Our target is a PD(D/E)XK endonuclease domain-containing protein: MSIAYKNFWSLNIDEAIVTGILRKYLPRDLSIFMPMSAQMKDIDLLLANTKSKKVITIQVKGSRAYEPRRIELSRYRNGSAGWFFLKRTTITKCKADYFIFLIYVLEEYAKVGRRTIAPHILTVPAMEFKKQCQKHKKAMKGDRYNFLFWIDPLTKSAFDIYVKDKAFELSKYLDQRGISELRKRL

Our starting design is a 66-residue minibinder: SSDDAGLSPDERIKRKVKALQKALEELEKLMKEMGGRDKAEIERRARAILRRHGVNLLYLDMGGAN

Modelled complex:
């Protein structure tokens, strides 16, 4: 049975999955909070260190469904992509300290003949993400940027395939790497 | 007086973060006193602390005591 039926009124399924991934990589002395109040608009999670009293705010973005095209699989070999179609103002006026992008990757274990869907996250400082979008002159459709973040779980690489030559590089934000950098601020 | 009227959304977020930071002092004390025991009671008391600081309705996933 899917975990989606356990989404009790107060939980978004993407936020629950992100919390599970964060718990996997964060030390146990850090606490995770979910605001229930509309007064924290666009803040989905808070991470807190009860000793240092530092708090980091997070906006979570769940990927749209995306099936890789044949030419993408030929070019990038492994993995799949998360698709995000975001207003420019979501990025330029972000009130959170971090974005976390949740991406579901189809993983094939060829030697054992198994296929799984595994969640992965990119944990990106919001200010850095703004700078990267500006640096790479991200193309827009209307008032929105179109991101297609390819993740290769074997090489642990991540990048926006809509930016030429893999120049919009995100590998340092993937899973444990991004969480480890975030932790240094707690 | 707690006059949240007229605050921008950004200012409200900053106030809530400050309130959480103040509550963290009580939460640390709670975890030191009760850590590793009666998890349900710890969560109940943690929620009460958060509510008194005006950050109620947060779900808690409290870290282990150190």
């Amino acid at each position: 049975m899917s975990i989606a039926y356990k989404n009790f009124w107060s939980l978004n399924i993407d936020e629950a999955i992100v919390t599970g991934i964060l718990r996997k990589y964060l030390p146990r002395d850090l606490s995770i909070f979910m605001p229930m109040s509309a007064q924290m608009k666009d803040i989905d999670l808070l991470l807190a260190n009860t000793k240092s009293k530092k708090v980091i705010t997070i906006q979570v973005k769940g990927s749209r469904a995306y099936e890789p095209r044949r030419i993408e699989l030929s070019r990038y070999r492994n993995g799949s992509a998360g698709w995000f179609f975001l207003k420019r103002t979501t990025i330029t006026k972000c009130k959170a300290d971090y974005f976390i992008f949740l991406i579901y990757v189809l993983e094939e274990y060829a030697k054992v003949g198994r296929r799984t869907i595994a969640p992965h996250i990119l944990t990106v400082p919001a200010m850095e993400f703004k700078k990267q979008c500006q640096k790479h002159k991200k193309a827009m459709k209307g008032d929105r940027y179109n991101f297609l973040f390819w993740i290769d779980p074997l090489t642990k690489s991540a990048f926006d395939i809509y930016v030429k030559d893999k120049a919009f590089e995100l590998s340092k934000y993937l899973d444990q790497r991004g969480i480890s950098e975030l932790r240094k601020r707690l | 007086s707690s006059d949240d009227a007229g605050l921008s959304p950004d200012e409200r977020i900053k106030r809530k973060v400050k309130a959480l930071q103040k509550a963290l002092e009580e939460l640390e004390k709670l975890m030191k006193e009760m850590g590793g025991r009666d998890k349900a009671e710890i969560e109940r008391r943690a929620r009460a602390i958060l509510r008194r600081h005006g950050v109620n309705l947060l779900y808690l996933d409290m870290g282990g005591a150190n």

The site is a hydrophobic patch around the target's strand residues Phe33 and Val55, with Met40 and Ile43 on an adjoining loop and the charged Arg23, Lys53 and Lys95 nearby. The binder lays its first helix across this surface, and its second helix, strand and tail add contacts. Every structure and outcome here is a prediction model's view of the interface, not a laboratory measurement. Each step is compared with the best design so far, which we call the parent.

## Step 1: L27I

We begin on the binder's first helix, where Leu27 just grazes the target's Phe33. With isoleucine, predicted binding is weaker, so the parent stays. Ile27 makes no lasting contact, and binder Leu24 and Lys16 lose their packing against target Ala48 and Gln39, respectively. Branching next to the backbone may shift how the helix sits in this design.

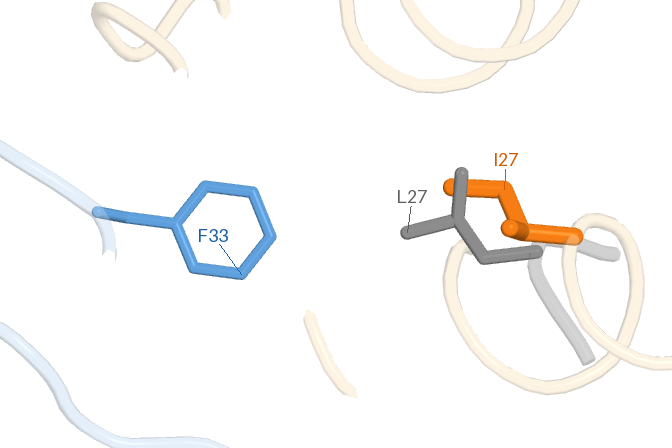
L27I beside target Phe33, with the old side chain gray, the new one orange and the target blue. These views use one predicted model apiece and draw its polar contacts as dashes; a bond that most other predictions lack is treated as absent in the text.

## Step 2: E28P

Next door, binder Glu28 forms a salt bridge with target Lys53 and rests against Thr50 and Lys51. Proline weakens predicted binding and is dropped. It only brushes target Thr50, which binder Leu24 no longer reaches. Both the missing charge and proline's tendency to distort helices probably contribute.

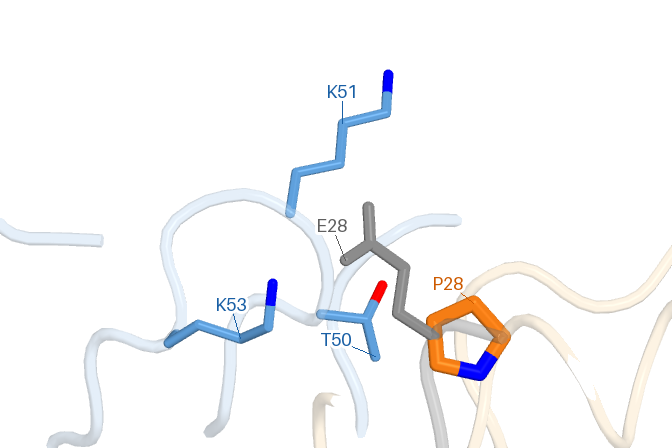
E28P with target Thr50, Lys51 and Lys53.

## Step 3: L50A

On the binder's second helix, Leu50 leans on target Phe33. Trimming it to alanine gives stronger predicted binding and a new parent. Ala50 has no consistent partner here, and binder Gly63 loses its backbone hydrogen bond to target Ser31. The contacts do not explain the gain, though a smaller side chain may relieve crowding.

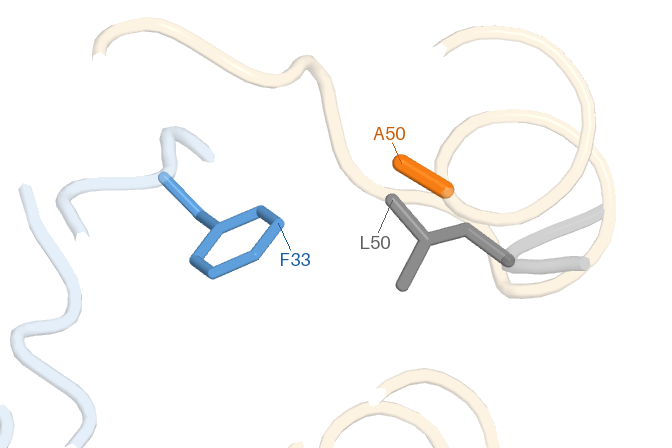
L50A with target Phe33.

## Step 4: A50F

Now that alanine, which has no firm hold on the target, becomes phenylalanine. Predicted binding is far weaker, and we keep alanine. The model cannot place this binder reliably, so there are no contacts to read. Still, alanine outranks both leucine and phenylalanine, which suggests that room is limited.

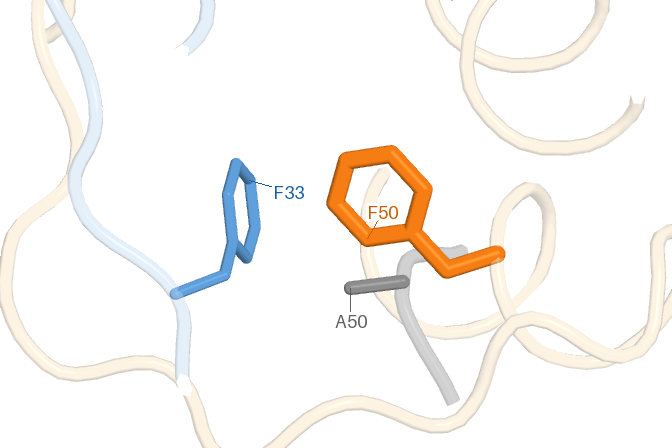
A50F with target Phe33.

## Step 5: L24Y

Leu24, on the binder's first helix, nestles among target Phe33, Ala48, Thr50 and Lys53. Tyrosine makes predicted binding much weaker, so leucine stays. The variant's placement is uncertain, but a rigid ring with a polar tip plausibly overfills a niche that suits leucine.

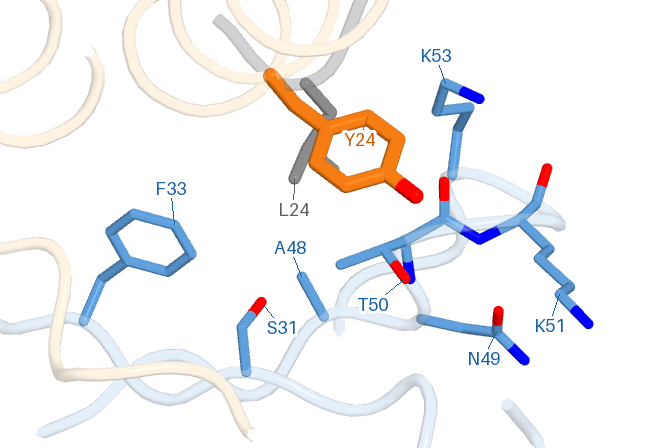
L24Y laid onto the parent's pose, among target residues including Phe33, Ala48, Thr50 and Lys53.

## Step 6: G63S

Out in the binder's tail, Gly63 has no persistent contact in this parent. Serine strengthens predicted binding, and we carry it forward. It lightly touches target Arg28, while binder Leu27 now settles against target Phe33. Serine is less flexible than glycine, so it may steady the tail.

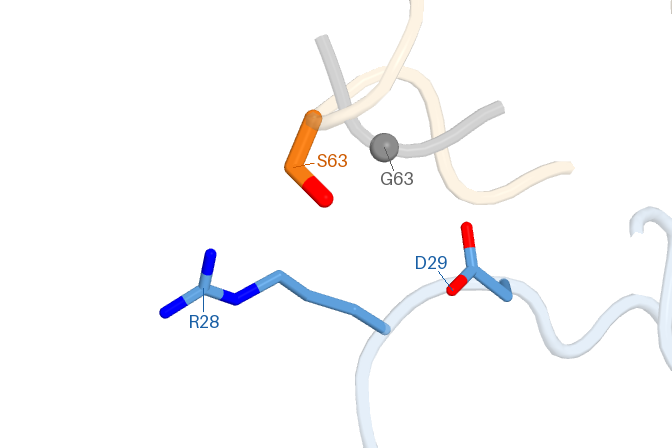
G63S with target Arg28 and Asp29.

## Step 7: L27I

We return to binder Leu27, now seated against target Phe33, and again substitute isoleucine. This time predicted binding is stronger, and the replacement is kept. Ile27 preserves the contact. With L50A and G63S in place, the helix may sit differently enough to accommodate it, a reminder that a replacement's effect depends on its background.

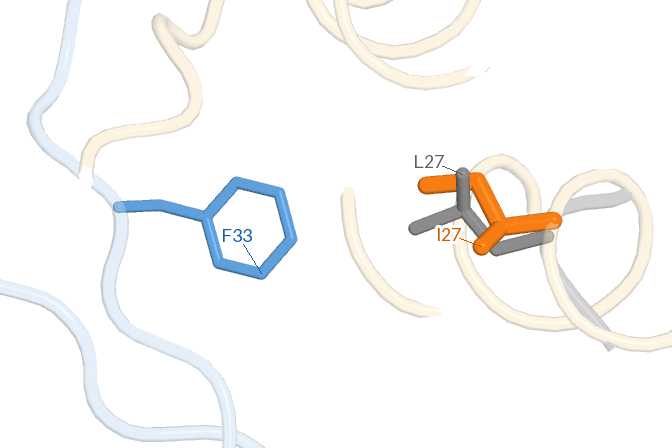
L27I with target Phe33.

## Step 8: G54M

Gly54, in the loop before the binder's strand, shares a backbone hydrogen bond with target Met36. Methionine leaves predicted binding weaker, and glycine remains. Yet the bond survives, and the new side chain even adds packing against Met36. The cost may lie in the loop itself, since glycine allows backbone angles that strain other residues.

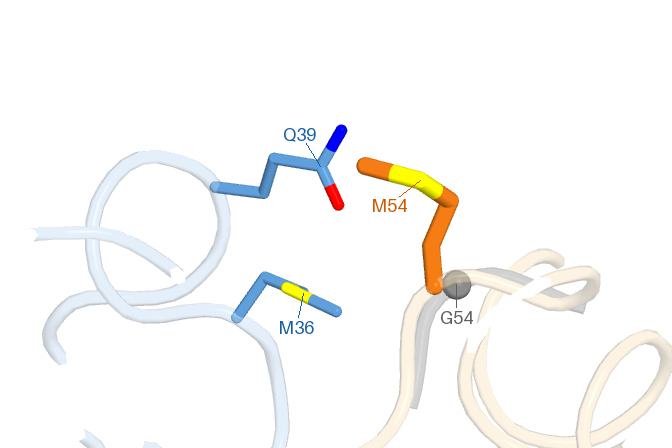
G54M with target Met36 and Gln39.

## Step 9: S1D

The binder's first residue, Ser1, only skims target Gln39. With aspartate, predicted binding is essentially unchanged, and the parent stands. Asp1 finds no regular partner, so its charge probably faces solvent.

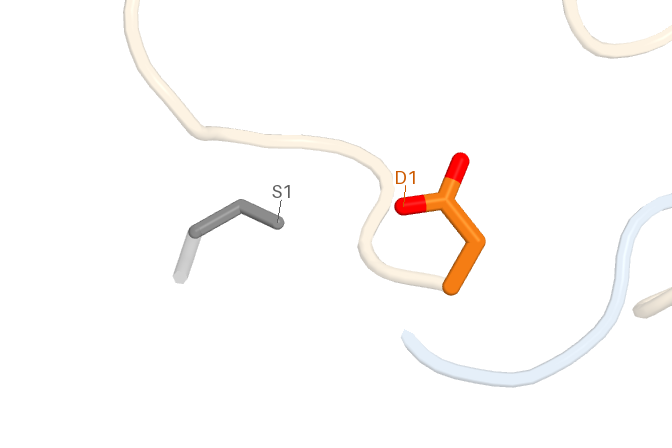
S1D with the old binder laid onto the new pose and no target residue near enough to draw.

## Step 10: S1T

The same serine, with its faint touch on target Gln39, now becomes threonine. Predicted binding holds level, so we retain serine. Thr1 makes the same glancing contact, and both replacements suggest that this terminus contributes little.

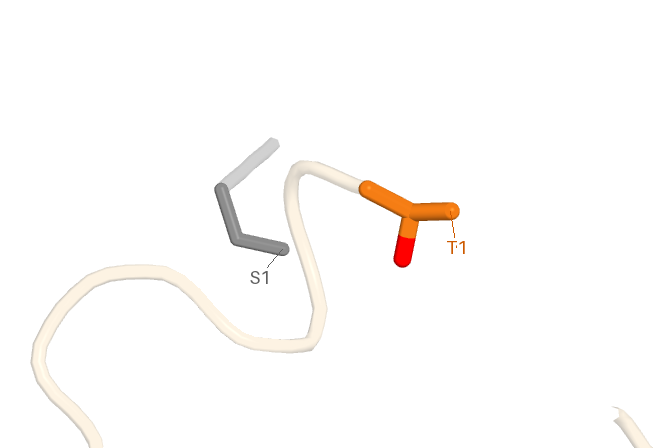
S1T with the old binder laid onto the new pose and no target residue in drawing range.

## Step 11: E25Y

Glu25, on the binder's first helix, lies against target Lys53. Tyrosine makes little difference to predicted binding and is not adopted. It also rests on Lys53, while binder Asp61 gains a backbone hydrogen bond with target Leu30. A negative charge seems dispensable at position 25.

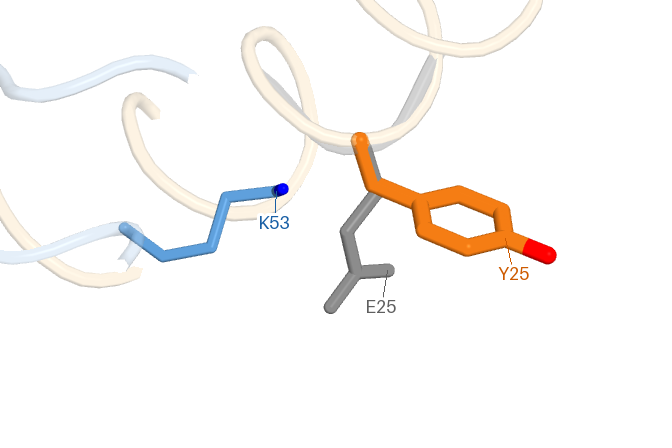
E25Y with target Lys53.

## Step 12: L20Y and D61S

Binder Leu20, on the first helix, sits against target Phe33, Leu46 and Val55. In the tail, Asp61 touches target Arg28 and Asp29, hydrogen bonding to the latter's backbone despite their like charges. With tyrosine and serine in their places, predicted binding is far weaker, and neither is kept. No trustworthy arrangement emerges. Crowding the hydrophobic patch with tyrosine is a plausible cause, but we cannot separate the replacements.

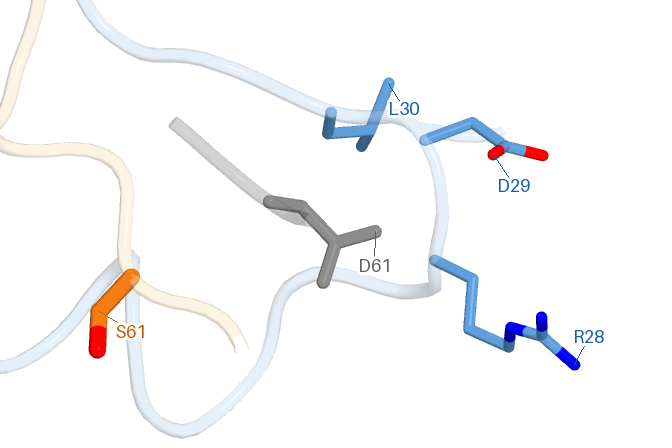
D61S laid onto the parent's pose, with target Arg28, Asp29 and Leu30.

## Step 13: E25D

Here binder Glu25, still resting on target Lys53, shortens to aspartate. The result is about the same predicted binding, and the parent is unchanged. Asp25 does form a salt bridge with Lys53, but water competes for exposed charges, which may be why it adds so little.

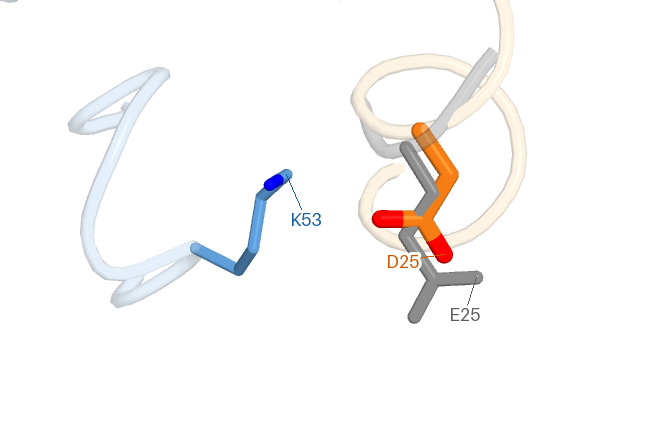
E25D with target Lys53.

## Step 14: Q21N and I27Q

On the binder's first helix, Gln21 touches target Lys53 and hydrogen bonds to its backbone, while Ile27 contacts target Phe33. Together, asparagine and glutamine give much weaker predicted binding and are discarded. Asn21 loses the bond and merely grazes target Lys53 and Val55, and Gln27 hardly reaches Phe33. Binder Asp61 gains contact with target Leu30 and a hydrogen bond to Thr50. Shorter reach at 21, added polarity at 27, or both could be responsible.

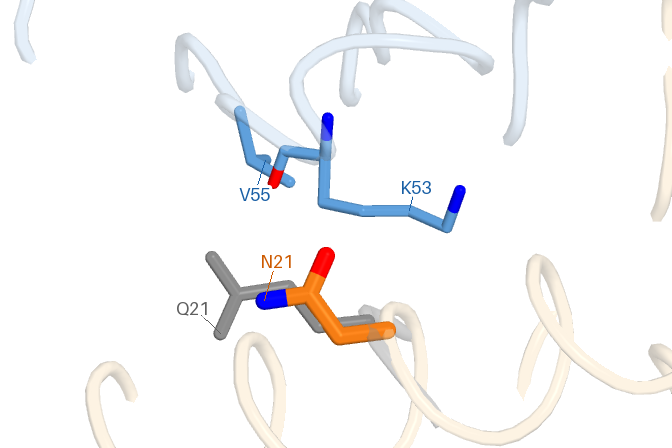
Q21N with target Lys53 and Val55.

## Step 15: K16M and L57V

Lys16, on the binder's first helix, touches target Met40, and Leu57, on its strand, touches target Phe33. Predicted binding is stronger with methionine and valine, and this becomes the parent. Met16 reaches target Pro35, Met40, Ile43 and Leu46, while Val57 holds on to Phe33. Meanwhile, binder Ile13 loses its packing with Met40, as do binder Ile27 and Ala50 with Phe33. An uncharged, flexible side chain probably suits that hydrophobic cluster, although neither replacement is tested alone.

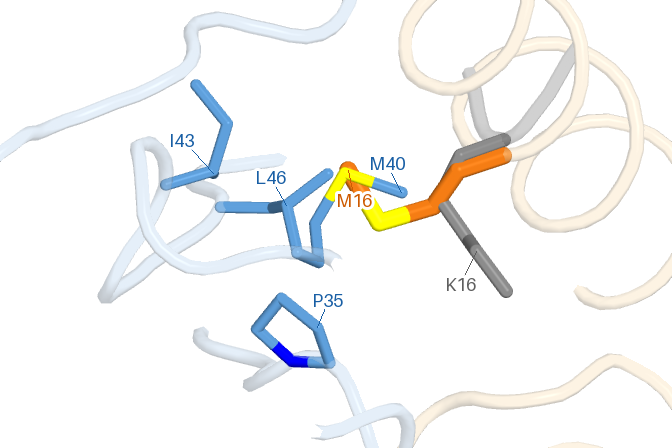
K16M with target Pro35, Met40, Ile43 and Leu46.

## Step 16: E25K and R51G

Binder Glu25 now only brushes target Lys53, and Arg51, on the binder's second helix, lies against target Met36. Lysine and glycine leave predicted binding roughly where it is, so the parent stays. Each has only a faint contact with the same partner. Unless their effects cancel, neither original side chain seems essential.

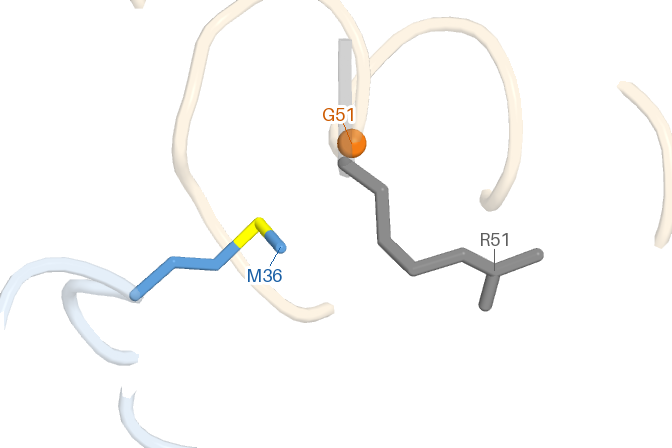
R51G with target Met36.

The best design overall comes from step 15. It carries K16M, L27I, L50A, L57V and G63S, and its predicted binding is far stronger than the starting design's, with a confidently modelled interface.

Here is its sequence: SSDDAGLSPDERIKRMVKALQKALEEIEKLMKEMGGRDKAEIERRARAIARRHGVNVLYLDMSGAN

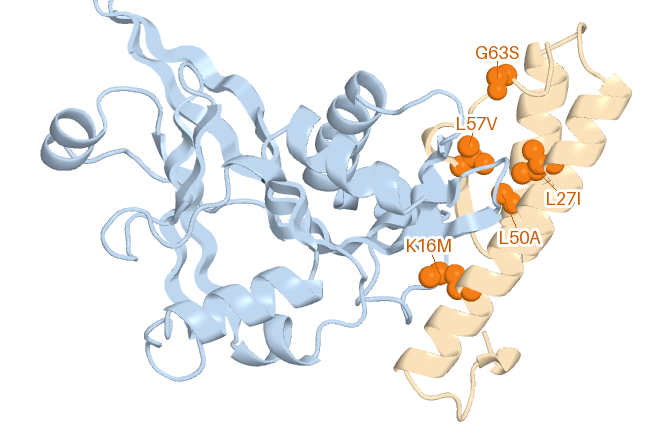
The whole final complex, with the target pale blue, the binder pale orange and side chains that differ from the start as orange spheres.

So what does this target want? The predictions favor a helix with a nonaromatic, hydrophobic face: binder Met16, Leu20 and Leu24 cover the patch running from target Met40 through Leu46 and Phe33 to Ala48. Polar residues flank it, with binder Asp10 and Glu28 forming salt bridges to target Lys95 and Lys53, and binder Gln21 reaching the Lys53 backbone. Alongside, binder Gly54, Asn56, Leu58 and Tyr59 make backbone hydrogen bonds along target Ile32, Met34 and Met36, while binder Val55 and Val57 meet Phe33.

Elsewhere on the binder, the predictions favor a small residue at 50, glycine at 54, serine at 63 and, depending on background, isoleucine at 27. Positions 1 and 25 tolerate everything tried. The changes to avoid are aromatic bulk at 24 or 50 and proline at 28. On the less certain evidence of paired replacements, the predictions also argue against tyrosine at 20, serine at 61, a shorter side chain at 21 and a polar one at 27.